# Substitutions in an antibody Fv against a bacterial acyl carrier protein

Target, a bacterial acyl carrier protein: MTTKEEIFDLIKNKIVEVLPFLNSTLISPESSLRDFGANSIDRMEILLETMEALNAKVPMTEFGKITNIQGIVDLLYQKLHAG

Starting Fv: VH: EVQLQQSGAELVKPGASVKLSCTASGFDILGFAIHWVKQRPEQGLEWIGRINAVTGKTKYDPKFQGKATITADTSSNTAYLQLSSLTSEDTAVYYCARGEDMAYWGQGTTLTVSS VL: DIVLTQSQKFMSTSVGDRVSVTCKASQNIGFDLAWYQQKPGQSPKALIYSADNRYSGVPDRFTGSGSGTDFTLTISNVQSEDLAEYFCQQDDDDYSTFGGGTKLEIK

Modelled complex:
């Protein structure tokens, strides 16, 4: 079972791949992708790459009300374990 | 505990400049945007601008372009707001706030511009 | 530039009442709208994010609703401690703006 911690570590790796100037130790669950200056294309790329690595398929519209990385982790965790 | 501690009240003369500080504890400012907000007496909140400390990039509301300069010193975990060419219109409380959602606010710094 | 309009500058109500604070955006902002409470002499406090999500610790009597251009903060069962000014706010990739504020008085 993929844990929230594993999902978070994966997201951190994808964030640094898209924003290579960023040190992964700065990435907190309370941060948003916009806190790092990610534009809409960057944010889409991070989410799509993360979902691909998890073999998850979640419509982009479900991320629209999420304001931080913890919210992304929680949504992906929920979708992976929904059954 | 996440906290934003702002510098103390300032009394300055018109035409001068001032630099207000906002020191973070419980988190690294490199991981968040830091916003500055102005509130004049008996008036609403005005967004001044933000800095993304990790890139050093800033954005300003057009009415503060040329008035305000936002910087960050990552070694001291502190954001700064510099205001230039002060007038009585700059008399206000100035807040810093953390994050895209501005969920955490400093206590405010009162700036009084008076002859 | 996005303009947020809170058409009511002042509102007066009584303990136990239901009151609604409105905010209108000059263009469609989806659900990217937050609400803040500022009690006299205090810093603003975040209440609602993404139009209708309460922050942890915010009482259930505070409810956000709306999307697009028309947004509402509803306070049910108003309490004396709800004496405050209420601001809507939007934040996009470039700029943030606040509404003009609505001062709520409790009789």
């Amino acid at each position: 079972m993929t844990t929230k911690e594993e999902i978070f570590d994966l997201i951190k790796n994808k964030i640094v791949e898209v924003l290579p100037f960023l040190n992964s130790t700065l990435i907190s669950p309370e941060s948003s992708l916009r806190d790092f200056g990610a534009n809409s294309i960057d944010r889409m790329e991070i989410l799509l790459e993360t979902m691909e690595a998890l073999n998850a398929k979640v419509p982009m519209t479900e991320f629209g009300k999420i304001t931080n990385i913890q919210g992304i982790v929680d949504l992906l965790y929920q979708k992976l374990h929904a059954g | 505990e996440v906290q934003l501690q702002q510098s103390g009240a300032e009394l300055v003369k018109p035409g001068a400049s001032v630099k207000l500080s906002c020191t973070a504890s419980g988190f690294d400012i490199l991981g968040f945007a830091i916003h500055w907000v102005k509130q004049r007496p008996e008036q609403g909140l005005e967004w001044i601008g933000r800095i993304n400390a990790v890139t050093g990039k800033t954005k300003y509301d057009p009415k503060f372009q040329g008035k305000a300069t936002i910087t960050a010193d990552t070694s001291s975990n502190t954001a700064y707001l510099q205001l230039s060419s002060l007038t009585s219109e700059d008399t206000a409380v100035y807040y810093c706030a953390r994050g895209e959602d501005m969920a955490y606010w400093g206590q405010g710094t009162t700036l009084t511009v008076s002859s | 530039d996005i303009v947020l309009t809170q058409s009511q500058k002042f509102m007066s109500t009584s303990v136990g009442d239901r009151v609604s604070v409105t905010c209108k955006a000059s263009q469609n902002i989806g659900f990217d709208l937050a609400w803040y409470q500022q009690k006299p002499g205090q810093s603003p406090k975040a209440l609602i994010y993404s139009a209708d999500n309460r922050y942890s610790g915010v009482p259930d009597r505070f409810t956000g609703s709306g999307s697009g251009t028309d947004f509402t903060l509803t306070i049910s069962n108003v309490q004396s401690e709800d004496l405050a000014e209420y601001f809507c706010q939007q934040d996009d990739d470039d700029y943030s703006t606040f509404g003009g504020g609505t001062k709520l008085e409790i009789k």

The site spanned helices and loops of the target. It offered a hydrophobic patch (F21, L22, L26, F36), a polar stretch around R34 and D35, and further positive charges at R43 and K65. Initially, VH covered the patch and D35, while VL set aspartates against R34, R43 and K65.

All structures and binding effects here came from computational prediction, and none from a laboratory test. Each candidate was built on the incumbent, the best design up to that point. Antibody residues carry a VH or VL label and are numbered sequentially along each chain.

## VH: F to Y at position 32; VL: D to T at position 91, D to K at position 93

The predicted verdict on this candidate was strongly destabilizing for binding. VH F32 had rested against target E30, S31 and D35. VL D91 had formed a salt bridge with target R34, and VL D93 with R34 and R43. No reliable pose emerged, plausibly because one negative charge was removed and another reversed beside these arginines.

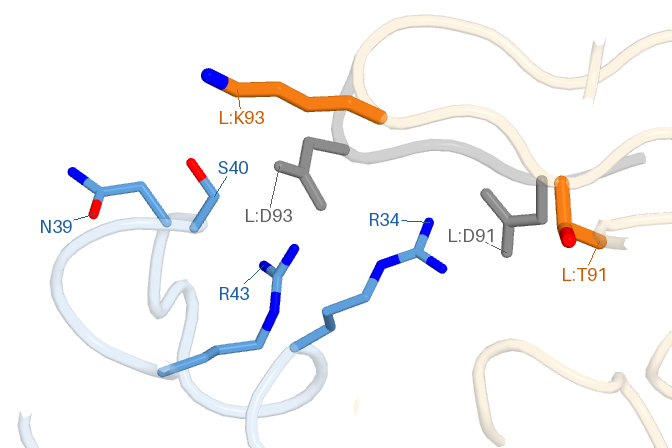
VL D to K at 93 and D to T at 91, laid onto the incumbent's pose near target R34 and R43, with old side chains gray, new ones orange and target residues blue. In every panel, a dashed line is a polar contact in that particular model; the discussion ignores those that don't recur across predictions.

## VH: G to R at position 31, F to Y at position 32; VL: F to Y at position 31

Due to these substitutions, the predicted interaction was badly undermined. VH G31 had made a backbone hydrogen bond to target S31, and VL F31 had lain against target G64 and K65. A long arginine replacing glycine may have crowded the interface, though the model found no dependable arrangement to inspect.

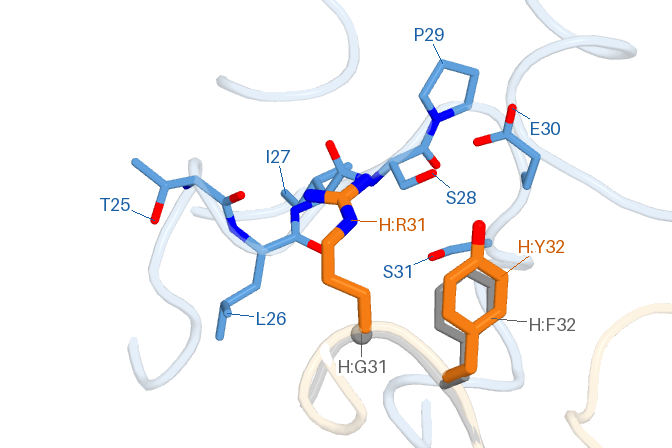
VH G to R at 31 and F to Y at 32, laid onto the incumbent's pose near target L26, E30 and S31.

## VH: F to M at position 32, N to P at position 52; VL: S to N at position 50

In this binder, the trio sharply reduced predicted binding. VH N52 had hydrogen-bonded to the backbone of target R34 and D35, and VL S50 to that of target K65. Proline cannot donate a hydrogen bond, which may explain why the complex became uncertain.

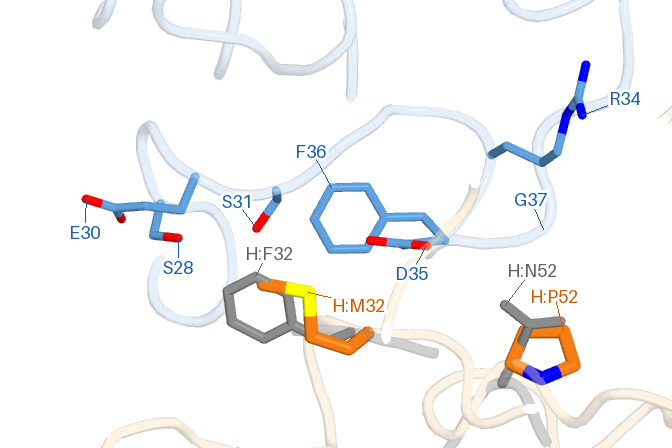
VH F to M at 32 and N to P at 52, near target S31, R34 and D35.

## VH: F to G at position 32; VL: Y to F at position 49, D to N at position 92

This change was judged highly destabilizing for the modelled complex. Glycine removed the ring at VH 32, VL Y49 lost its hydroxyl beside target T67, and VL D92, whose backbone had bonded to target R34, lost its charge. Without a trustworthy pose, the cause stayed unresolved.

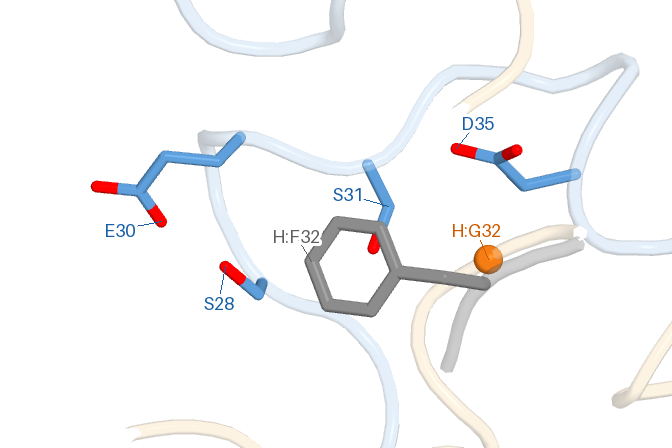
VH F to G at 32, laid onto the incumbent's pose near target E30, S31 and D35.

## VH: F to K at position 32, T to A at position 55, D to N at position 101

With these substitutions, the predicted interaction was reinforced, and the candidate became the incumbent. VH K32 only grazed the surface the ring had covered, but its positive charge plausibly suited target E30 and D35. VH A55 kept the contact with target F21, and VH N101 newly brushed target T67.

Elsewhere, VH N52 and K57 gained contacts with target G37, and VH A33 with target D35. VH G31 lost its hydrogen bond, and VH E100 and VL D91 lost their salt bridges to target R34. No single substitution could be credited.

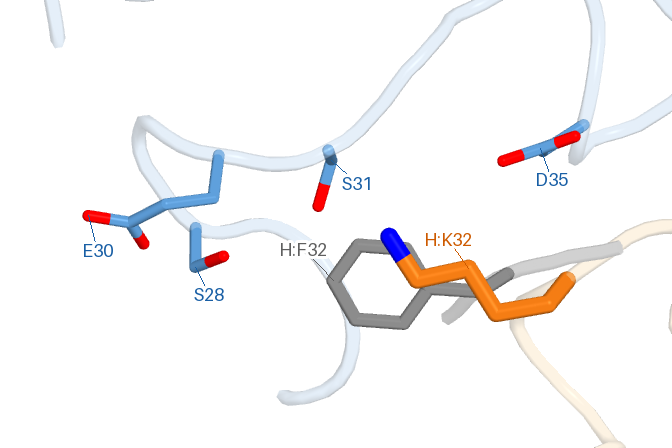
VH F to K at 32, near target E30, S31 and D35.

## VH: V to P at position 54, G to H at position 99; VL: D to Y at position 52

This combination greatly reduced expected binding and gave no convincing pose. VH V54 had nestled against target F21, L22 and F36, and VH G99 had skimmed target D35. Proline may have distorted its loop, while tyrosine could not sustain the salt bridge from VL D52 to target K65.

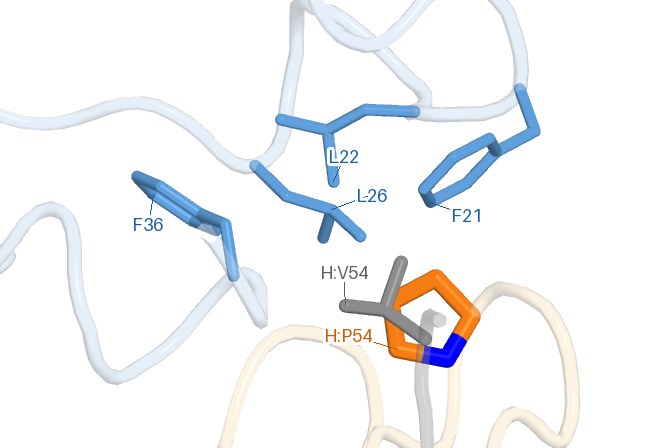
VH V to P at 54, near target F21, L22, L26 and F36.

## VH: L to W at position 30, A to Y at position 55, E to Q at position 100

The computed verdict was severely destabilizing. VH L30 and A55 had touched target L26 and F21, where large rings perhaps lacked room. Glutamine also neutralized VH E100, which had hydrogen-bonded to target S32 and leaned on R34. The model could not place this candidate reliably.

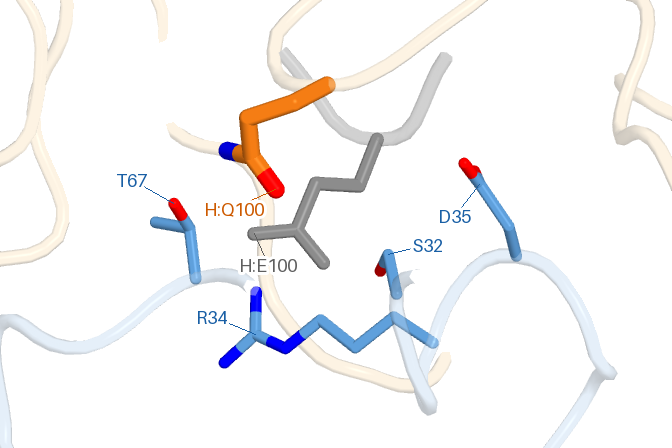
VH E to Q at 100, laid onto the incumbent's pose near target S32, R34 and D35.

## VH: A to V at position 33, G to N at position 99; VL: D to N at position 52

These substitutions heavily undermined the predicted interaction, leaving its geometry uncertain. VH A33 had made a backbone hydrogen bond to target D35, with VH G99 close by, so added bulk may have hindered that approach. VL N52 lacked the charge that had paired with target K65.

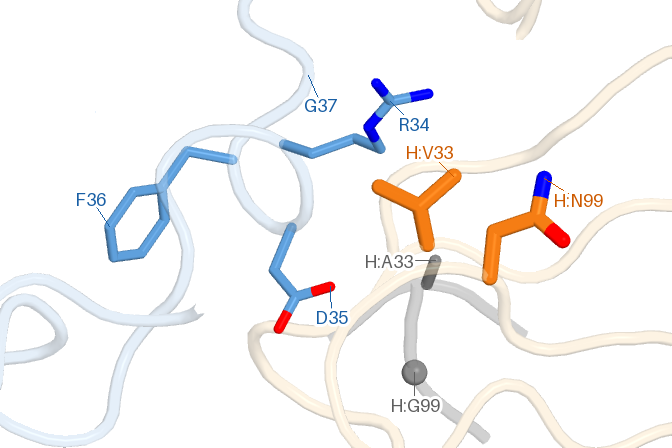
VH A to V at 33 and G to N at 99, near target R34 and D35.

## VH: A to L at position 55; VL: S to Y at position 50, D to K at position 93

In this Fv, the three changes cut predicted binding steeply, and no firm pose resulted. Larger residues replaced small ones against target F21 and K65. VL D93 had touched target N39, hydrogen-bonded to the S40 backbone and paired with R43, which would probably repel a lysine.

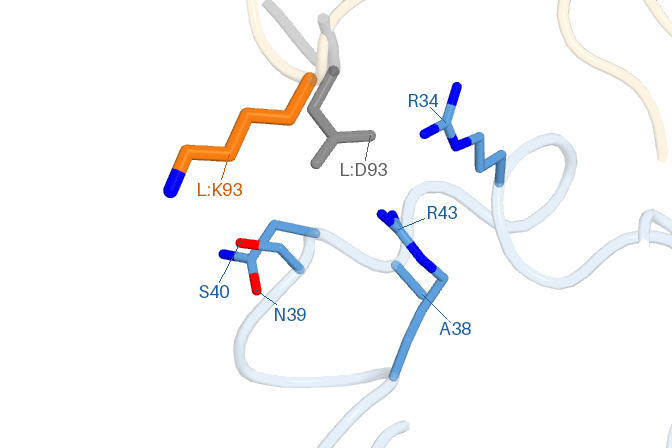
VL D to K at 93, laid onto the incumbent's pose near target N39, S40 and R43.

## VH: L to I at position 30, G to A at position 99; VL: Y to A at position 49

The prediction for this candidate was strongly destabilizing. Isoleucine changed the shape facing target L26, VH A99 added a methyl near target D35, and VL A49 removed the ring that had met target T67. No credible pose showed which mattered.

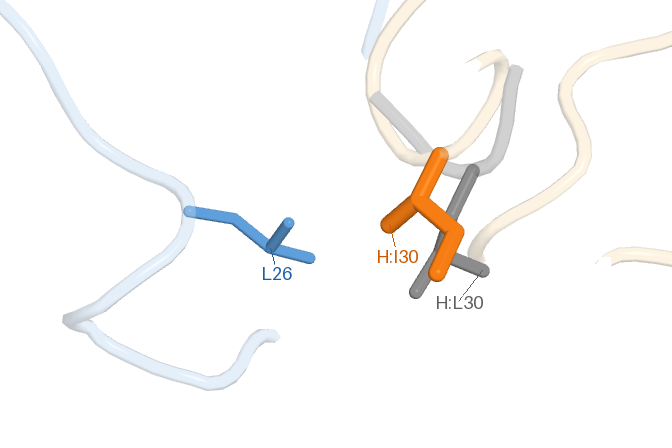
VH L to I at 30, laid onto the incumbent's pose near target L26.

## VH: G to T at position 31, A to D at position 103; VL: D to N at position 92

Due to this set, the modelled interaction was strengthened, and all three substitutions entered the incumbent. VH G31 had only grazed target D35 and F36, whereas VH T31 settled against target L26, plausibly extending the hydrophobic contact. VH A33 lost its packing against target D35. Neither VH 103 nor VL 92 held a steady contact before or after, though indirect contributions remained possible.

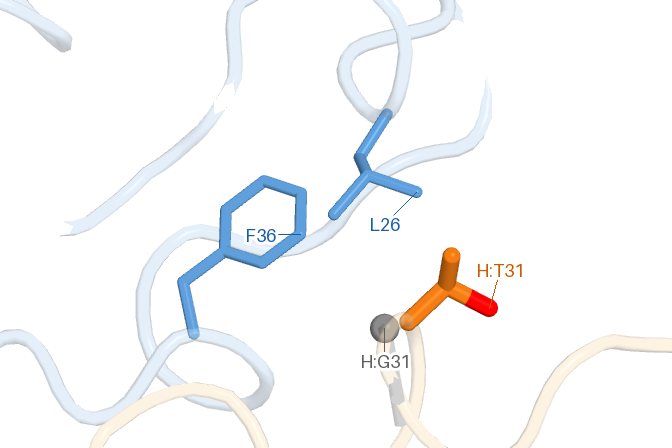
VH G to T at 31, near target L26 and F36.

## VH: A to G at position 33, V to L at position 54, G to N at position 99

In this binder, these substitutions greatly reduced predicted binding. VH G33 kept the backbone bond to target D35, and VH N99 pressed against that residue. VH L54 added target L26 to the valine's partners, and VH T31 reached target F36.

However, VH L30 lost target L26, VH N52 lost its bond to the target R34 backbone, and VH K32 lost a salt bridge it had by then formed with target D35. The added bulk appeared to displace more useful contacts.

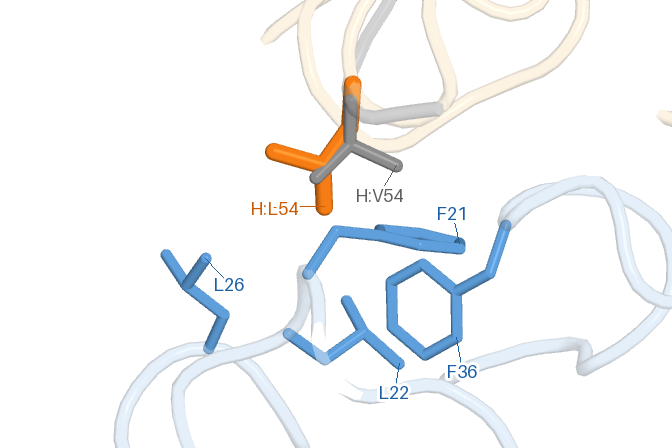
VH V to L at 54, near target F21, L22, L26 and F36.

## VH: T to M at position 31, A to K at position 33; VL: D to N at position 93

The verdict was a large predicted loss of binding, with no reliable placement. Long side chains replaced compact ones beside target L26 and D35, possibly crowding them. VL N93 resembled aspartate in shape but could not form its salt bridge with target R43.

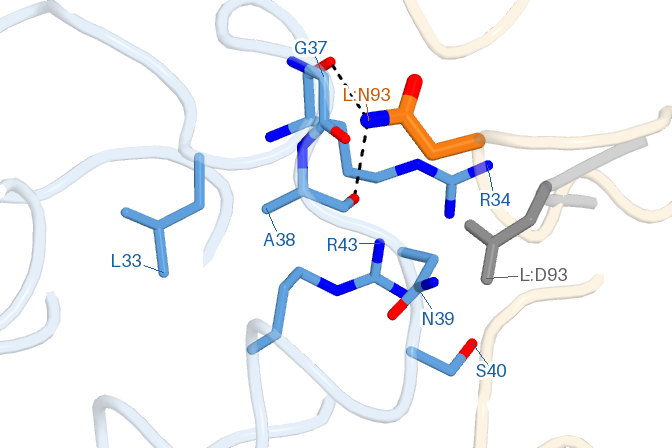
VL D to N at 93, near target N39, S40 and R43.

## VH: K to Q at position 57; VL: F to Y at position 31, Y to G at position 95

Under these substitutions, the predicted interaction was essentially undisturbed, and the incumbent stayed. VH Q57 kept the lysine's hydrogen bond to the target G37 backbone and also packed against it. VL Y31 met target K65 as phenylalanine had, and VL 95 had no steady contact in either form. VL D93 gained packing and a hydrogen bond with target S40, without a net benefit.

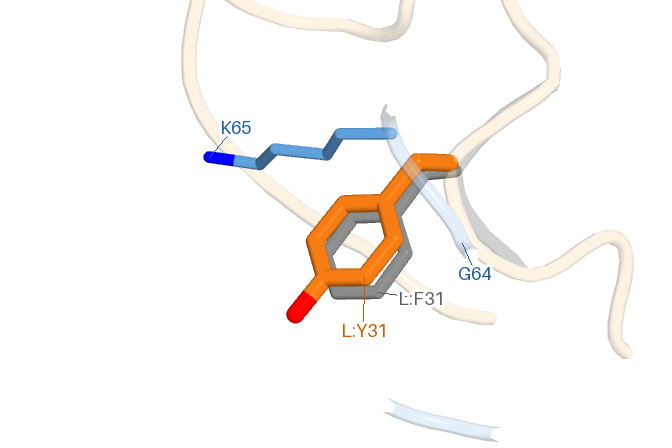
VL F to Y at 31, near target G64 and K65.

## VH: K to Q at position 57; VL: N to I at position 53, Y to G at position 95

This combination boosted predicted binding and replaced the incumbent. The gains at target G37 and S40 recurred, and VH E100 newly touched target T67. VL I53, like the asparagine, only brushed target K65. Compared with the preceding candidate, either VL I53 helped or VL Y31 had masked a benefit; the contacts did not settle which.

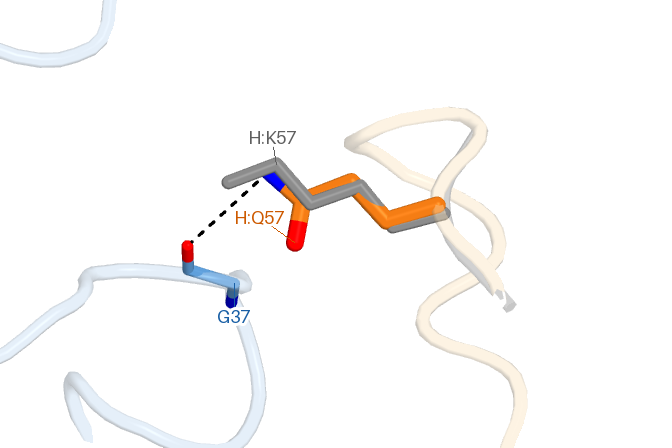
VH K to Q at 57, near target G37.

## The resulting Fv

Best design overall: VH: EVQLQQSGAELVKPGASVKLSCTASGFDILTKAIHWVKQRPEQGLEWIGRINAVAGQTKYDPKFQGKATITADTSSNTAYLQLSSLTSEDTAVYYCARGENMDYWGQGTTLTVSS VL: DIVLTQSQKFMSTSVGDRVSVTCKASQNIGFDLAWYQQKPGQSPKALIYSADIRYSGVPDRFTGSGSGTDFTLTISNVQSEDLAEYFCQQDNDDGSTFGGGTKLEIK

It carried VH T31, K32, A55, Q57, N101 and D103, with VL I53, N92 and G95. Its interface was modelled confidently, and its predicted binding far exceeded that of the starting Fv.

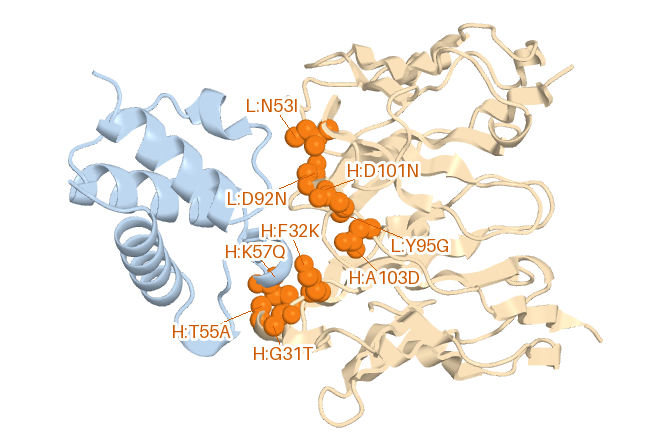
The final complex, with the target pale blue, the Fv pale orange and side chains differing from the start as orange spheres.

## What this target wanted

Because substitutions came in groups, these preferences were inferred. Against target F21, L22, L26 and F36, the predictions favored modest, largely nonpolar side chains: VH L30, T31, V54 and A55. Around target S32 to G37, they favored a positive VH K32 for D35, a small VH A33 for backbone bonding, and hydrogen-bonding groups at VH N52, Q57 and E100.

They also favored aspartates facing the target's positive charges: VL D32 and D91 at R34, VL D52 at K65, and VL D93 at R43. Aromatic VL F31 and Y49 and a small polar VL S50 covered target G64, K65 and T67.

The predictions argued against long or bulky residues at VH 31, 33 and 55, proline at VH 52 or 54, any tested replacement of VH G99, and loss of negative charge at VL 52 or 93.